# Designing a minibinder against the protease Prp

The target is the ribosomal-processing cysteine protease Prp from Saccharibacillus.

Target sequence: MNSWDEDNPNPFVIRFYYNRKMTLCGFIAQGIIHSAPYGQDIVAAGVSTLVINTVHSLQELTKDKAEAAMTQNYTRCLLLDLQQRNRGSREAAVLLQSFEMGIYSIRNSYGEEHITIEQIQR

Starting binder sequence: SKALKLAEILAEEVTKFIKKAKDGDGKKEMKKVLKTIFQNIVAAGFSKEDAEKIVKIIEKNLSAFVEAFNSN

This is the structural model for those sequences.
């Protein structure tokens, strides 16, 4: 019998998805960085800004169909045509690449203990 | 939390900038949005040093987009 007891809260995790052509086609962002004693609120603000902006900009400024879900501690955004058929707009590619750059920049500026990054090809 | 409220404000401002930059005057609009982002971060109670770091990261992202739309 398995338990869901996890004593340790998860760090902020960002999973970047690449298609078989190695083109970035989406991401999943999980977790809220705690307002814990480490003073990590600015990392949460920076990451959340990039996440929210990227999803909204894809929806409002590109013709790409995004499968998107967004809650307080979970965001998924995947461009299915880009993932499955490598067909996507230039605007979507720029937005996703800018998001990837921004996430790495925050991690580099504040330290790897704040953001776990995973790269997934599917 | 104040971080989430700030993120919503900043994302809205960045989205408005991207829309305007697509229409051709991104350099002027970038200066305005970066100033607004800096002021909002400080007003939310974060240090100026943190505001500078975040503004630089956002600037790099926006510059890549502007260059992509202004390509030859």
């Amino acid at each position: 019998m398995n338990s869901w007891d996890e004593d340790n809260p998860n760090p902020f995790v960002i999973r970047f998805y690449y298609n078989r052509k190695m083109t970035l086609c989406g991401f999943i962002a999980q977790g809220i960085i705690h307002s814990a004693p480490y003073g990590q609120d600015i990392v949460a603000a920076g990451v959340s800004t990039l996440v929210i902006n990227t999803v909204h900009s894809l929806q409002e400024l590109t013709k790409d169909k995004a499968e998107a879900a967004m809650t307080q501690n979970y965001t998924r955004c995947l461009l299915l045509d880009l993932q499955q058929r490598n067909r996507g707009s230039r605007e979507a590619a720029v937005l996703l690449q800018s998001f990837e750059m921004g996430i790495y920049s925050i991690r580099n500026s504040y330290g790897e203990e704040h953001i776990t990054i995973e790269q997934i090809q599917r | 939390s104040k971080a989430l409220k700030l993120a919503e404000i900043l994302a809205e401002e960045v989205t408005k900038f991207i829309k305007k930059a697509k229409d051709g005057d991104g350099k002027k609009e970038m200066k305005k949005v970066l100033k607004t982002i800096f002021q909002n971060i400080v007003a939310a109670g974060f240090s100026k040093e943190d505001a500078e770091k975040i503004v630089k990261i956002i600037e790099k992202n926006l510059s890549a987009f502007v260059e992509a739309f202004n390509s030859n």

All structures and binding outcomes here are computed predictions, with no affinity measurements behind them.

## Contacts along helices 1 and 3

Design 1 makes the edit A11V in binder helix 1, where the alanine rests against target I52 and N53. It is a poorer predicted binder than the start, which remains the working design. No reliable binding arrangement emerges. Valine branches close to the backbone and may need more room than this site offers.

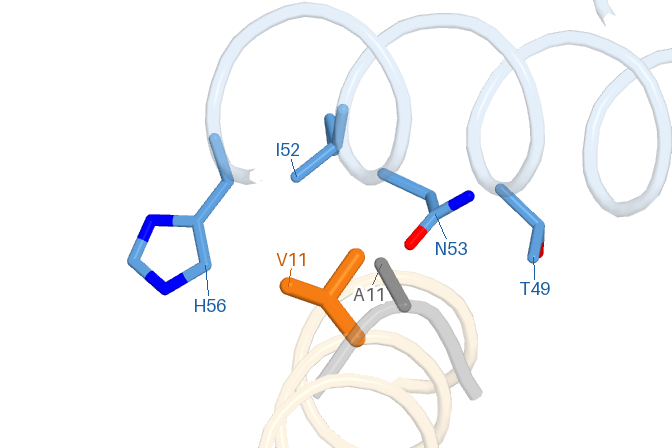
Binder edit A11V near target T49, I52, N53 and H56, with the old side chain gray, the new one orange and target residues blue. The close-ups each come from a single predicted structure, whose polar contacts are dashed; the text follows the consensus of the predictions, so the two can differ.

Design 2 combines I58H and A68H in binder helix 3. I58 only grazes target T49, while A68 lies against target V94 and makes a backbone hydrogen bond with R90. The calculation disfavors the pair and cannot place the binder with confidence. Either histidine could be responsible, since one makes a hydrophobic position polar and the other replaces a methyl group with a ring.

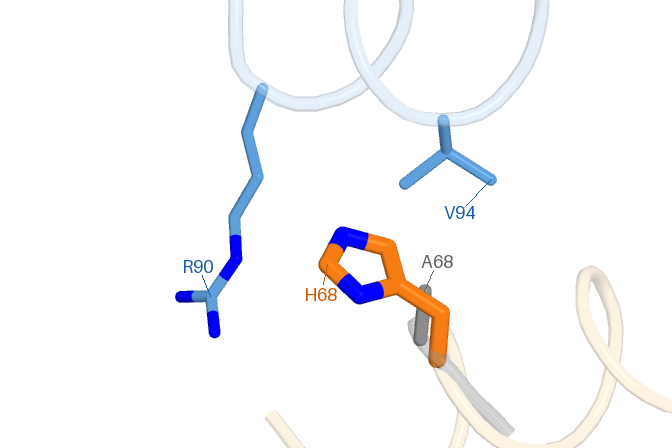
Binder edit A68H with target R90 and V94.

Design 3 tries F69Y, adding a hydroxyl to a ring that contacts target E91. The prediction is about level, and the edit is not kept. The tyrosine lies against target L61 instead, and binder N61 reaches target L50. Binder A3 loses target A45, and binder A68 loses its bond with target R90, so gains and losses may roughly cancel.

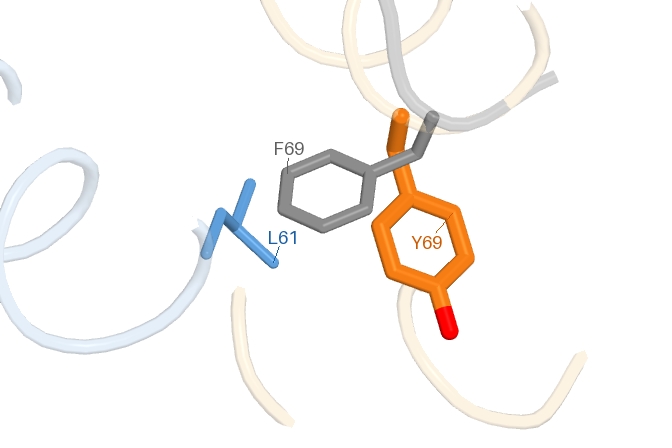
Binder edit F69Y with target L61, the old binder superposed on the new pose.

Design 4 pairs L6F with L10M. Binder L6 just brushes target A45, and L10 rests on target T49. This design comes out behind in the prediction. F6 makes fuller contact with A45, M10 keeps T49, and binder I54 gains target G46, but the bond between binder A68 and target R90 disappears. The extra contact may come at a cost to the overall fit, though neither edit can be singled out.

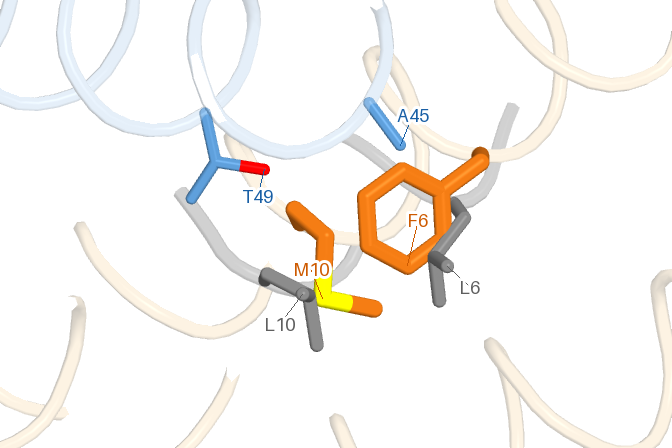
Binder edits L6F and L10M with target A45 and T49.

## Around target I42, A45 and Y110

Design 5 introduces A3F and K53M. Binder A3 sits against target D41 and A45, and K53 lies along target Y110. The result is a poorer predicted binder with no trustworthy placement. A phenyl ring may crowd the alanine's site, but the simultaneous loss of the lysine's charge leaves the cause open.

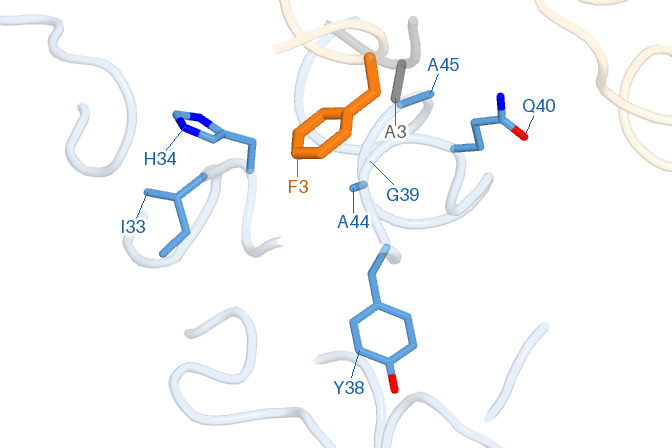
Binder edit A3F with target I33, H34, Y38, G39, Q40, A44 and A45.

Design 6 makes F46Y and F69L. F46, in a binder loop, touches target D41 and I42, while F69 touches target E91. The calculation strongly favors this pair, and it becomes the working design. Y46 keeps the same partners, L69 only skims target R90 and E91, and binder S1 gains target H34. These modest changes do not explain so large a gain, and this comparison alone cannot divide the credit.

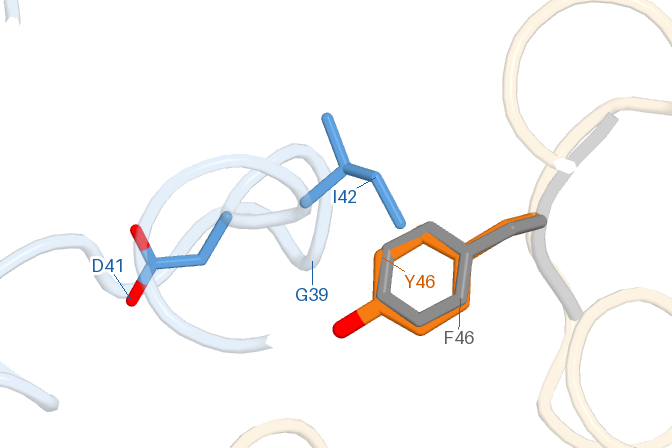
Binder edit F46Y with target G39, D41 and I42.

Design 7 combines L10M with D50N. Binder L10 contacts target T49, and D50 lies against target I42 and Y110, hydrogen bonding to the latter. The design falls far behind in the prediction. M10 spans A45 and T49 on the target, while N50 keeps the hydrogen bond but loses I42. Binder A3, A7 and A11 lose contacts with target A45, T49 and N53, respectively. Methionine may disturb the seating of helix 1, or the neutral amide may be a weaker partner for Y110 than the carboxylate.

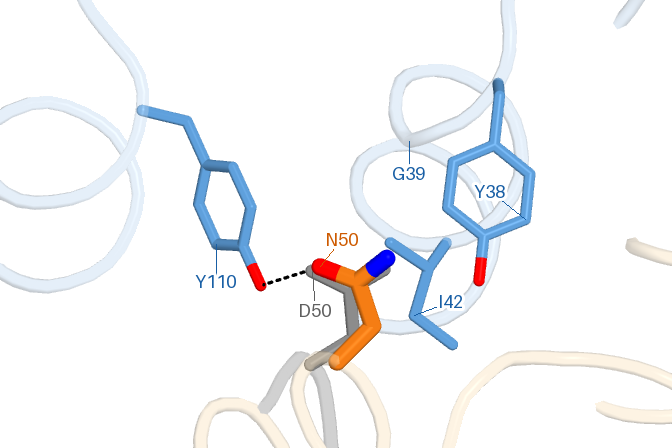
Binder edit D50N with target Y38, G39, I42 and Y110.

Design 8 tries V14I and K53E, at binder positions that touch target N53 and Y110, respectively. Predicted binding is essentially unchanged, so the working design stays. I14 still meets N53, and E53 keeps Y110 while adding a hydrogen bond to target S109. Binder S1 loses target H34. Tolerance of a charge reversal suggests that position 53 does not need to be positive.

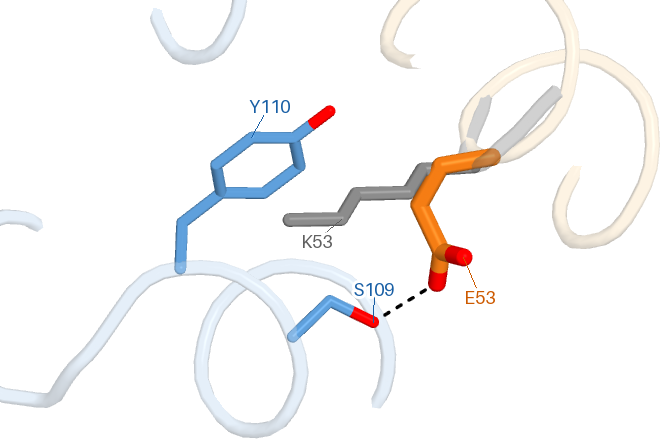
Binder edit K53E with target S109 and Y110.

Design 9 makes the reversion Y46F, removing the hydroxyl from the ring beside target D41 and I42. It is a much poorer predicted binder. The ring keeps both partners, yet helix 1 loses the contact from A7 to target T49, the hydrogen bond from T15 to target N53 and the salt bridge from K19 to target E60. This isolates the tyrosine as important to the working design. Its hydroxyl may suit the polar surroundings of D41, although no hydrogen bond from it is seen.

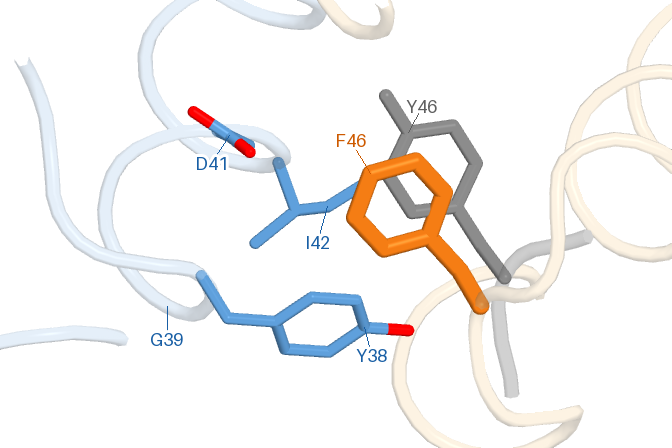
Binder edit Y46F with target Y38, G39, D41 and I42.

Design 10 makes the single edit A3Y, replacing an alanine that rests on target A45. The calculation strongly disfavors it. Y3 hydrogen bonds to the target backbone at I33 and S35 and contacts I33, A36, D41 and A44. Further along the helix, however, binder A7 loses target S48 and T49, and binder A11 loses target N53. The ring probably props helix 1 away from its seat, which would also fit the result for the pair containing A3F.

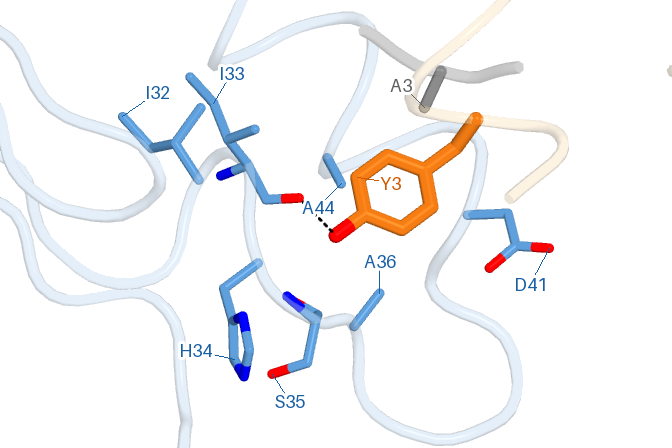
Binder edit A3Y with target I32, I33, H34, S35, A36, D41 and A44.

Design 11 brings together D50I and K53Y. Both original residues touch target Y110, and D50 also hydrogen bonds to it and contacts target I42. The pair comes out far behind in the prediction, with no dependable model of the complex. Isoleucine cannot supply that hydrogen bond, and tyrosine adds bulk nearby. Either could be the problem.

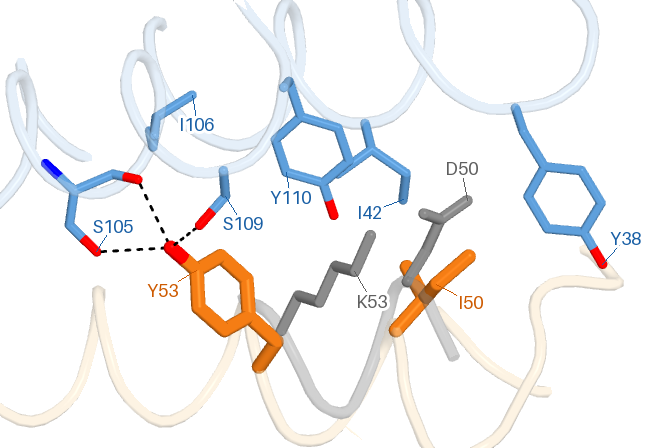
Binder edits K53Y and D50I with target Y38, I42, S105, I106, S109 and Y110.

Design 12 tests I54K, where the binder's isoleucine sits against target I42. This is a far poorer predicted binder, and its position on the target is uncertain. The likely reason is that lysine brings a charge into a hydrophobic contact, where shedding its surrounding water is costly.

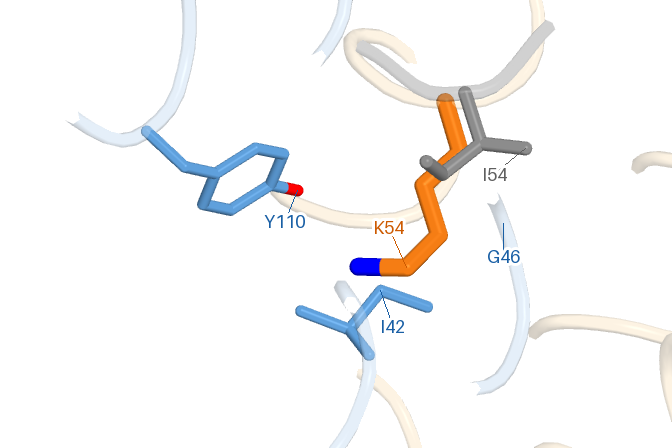
Binder edit I54K with target I42, G46 and Y110, the variant superposed on the earlier design's pose.

## Facing target residues 45 to 53 and 94 to 101

Design 13 combines A11Q and F65L. Binder A11 touches target I52 and N53, and F65 covers target V94 and L95. The calculation disfavors it by a wide margin. The binder shifts, leaving Q11 against I52 and moving L65 to target S57 and L61, while binder A3 and A7 lose contacts. Glutamine may be too large, as valine appeared to be, or leucine may fill the phenylalanine's place poorly.

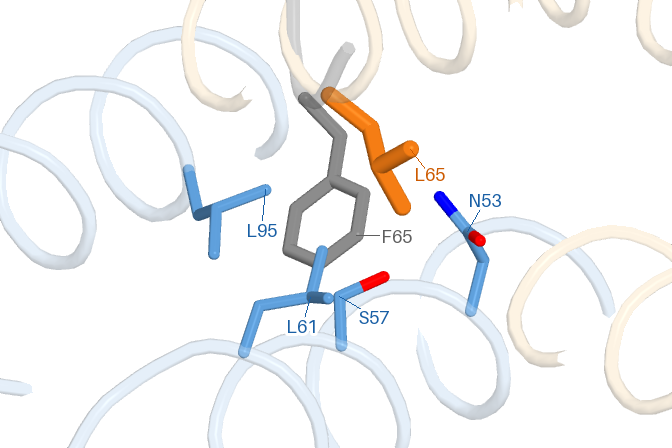
Binder edit F65L with target N53, S57, L61 and L95, the old binder superposed on the new pose.

Design 14 pairs L4V with Y46F. In the working design, L4 contacts target H34, and Y46 contacts target D41 and I42. The pair lands far behind in the prediction. The shorter V4 hardly reaches target I32 and Q72, while F46 keeps the tyrosine's partners. Binder S1 loses target H34, and the hydrogen bond from binder T15 to target N53 again disappears. Y46F alone was enough for a large predicted loss, so little can be concluded about L4V.

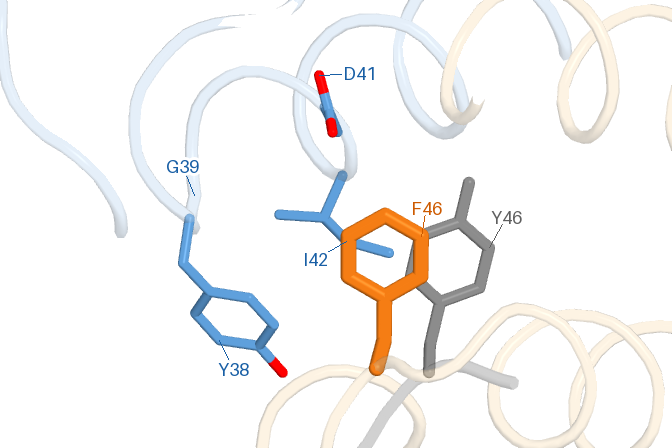
Binder edit Y46F with target Y38, G39, D41 and I42.

Design 15 makes N61V, replacing a binder asparagine that lies against target S98 and hydrogen bonds to its backbone. It is a much better predicted binder and becomes the working design, carrying F46Y and F69L with it. V61 gives up the hydrogen bond but contacts both S98 and M101 on the target. Binder A64 also reaches M101, and binder L69 gains a backbone hydrogen bond with target R90. A compact nonpolar side chain probably suits the methionine's neighborhood better than an amide and lets helix 3 settle closer.

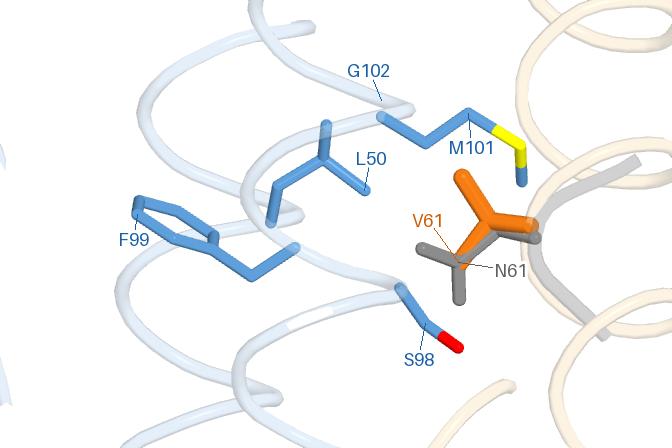
Binder edit N61V with target L50, S98, F99, M101 and G102.

Design 16 tries L6F by itself, at the leucine that lightly touches target A45. The calculation strongly disfavors it. F6 makes fuller contact with A45, but the binder shifts: its A3 and A7 lose A45, and its S1 loses target H34. New contacts, such as binder I37 with target T49, evidently do not compensate. The ring seems to displace its neighbors, and may also have contributed to the predicted loss in design 4.

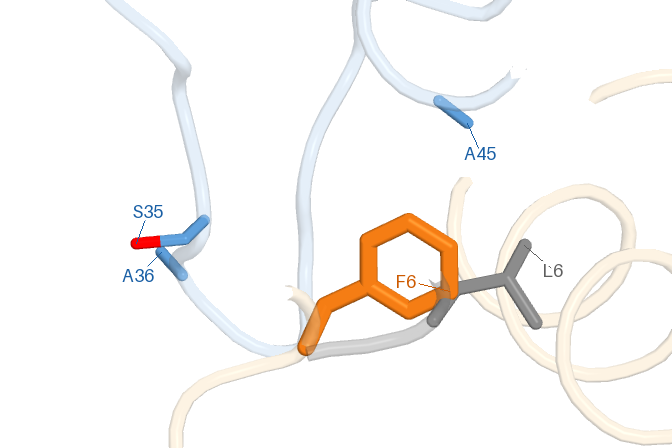
Binder edit L6F with target S35, A36 and A45.

Design 17 combines K53L and A64N, at binder positions touching target Y110 and M101, respectively. It comes out about even in the prediction, and neither edit is kept. L53 contacts target S109 and Y110, and N64 keeps M101 while hydrogen bonding to target S98. Binder S1 loses target H34. Both positions appear to have some latitude, although opposing effects could be cancelling.

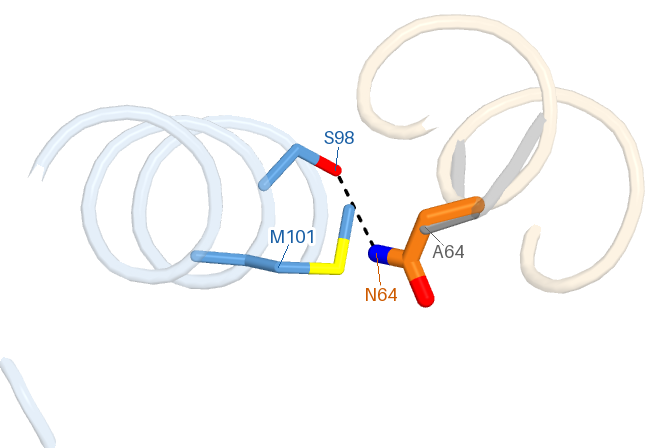
Binder edit A64N with target S98 and M101.

## The interface as a whole

The best overall is design 15, which carries F46Y, N61V and F69L. It is a far better predicted binder than the start, and its interface is modelled with confidence.

Final binder sequence: SKALKLAEILAEEVTKFIKKAKDGDGKKEMKKVLKTIFQNIVAAGYSKEDAEKIVKIIEKVLSAFVEALNSN

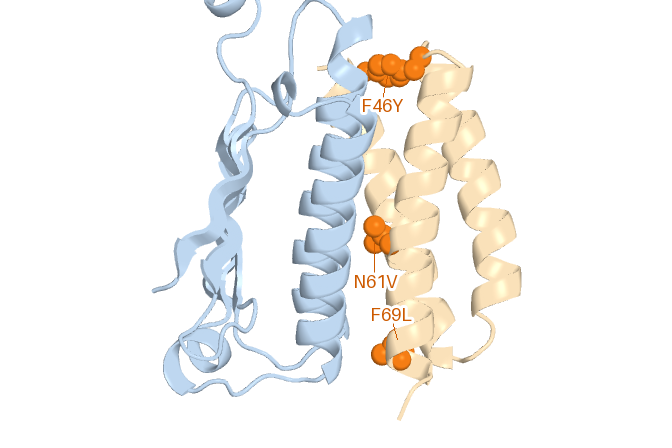
The final complex, with the target pale blue, the binder pale orange and side chains that differ from the start as orange spheres.

Along binder helix 1, the predictions favor small residues. A3, A7 and A11 lie against the target surface running from A44 to N53, supported by L10 and V14. Polar links from binder T15 to target N53 and from binder K19 to target E60 complete this side. Aromatic rings at positions 3 and 6 and larger residues at 11 are disfavored, even when they make new contacts of their own.

Around target I42 and Y110, the predictions favor tyrosine over phenylalanine at binder position 46, and hydrophobic isoleucine over lysine at 54. Aspartate at 50 is worth retaining for its bond to Y110, though it was only replaced alongside other edits. Position 53 is more permissive, accepting glutamate or leucine in paired edits.

Further along helix 3, the predictions favor a compact hydrophobic valine at 61, facing target S98 and M101. Binder I57 covers target G102, S105 and I106, and F65 covers target V94 and L95, though neither was tested alone. Leucine at 69 is compatible with this arrangement but has no demonstrated benefit of its own. Throughout, the predictions favor side chains that keep both helices seated, and an added hydrogen bond is no guarantee of stronger predicted binding.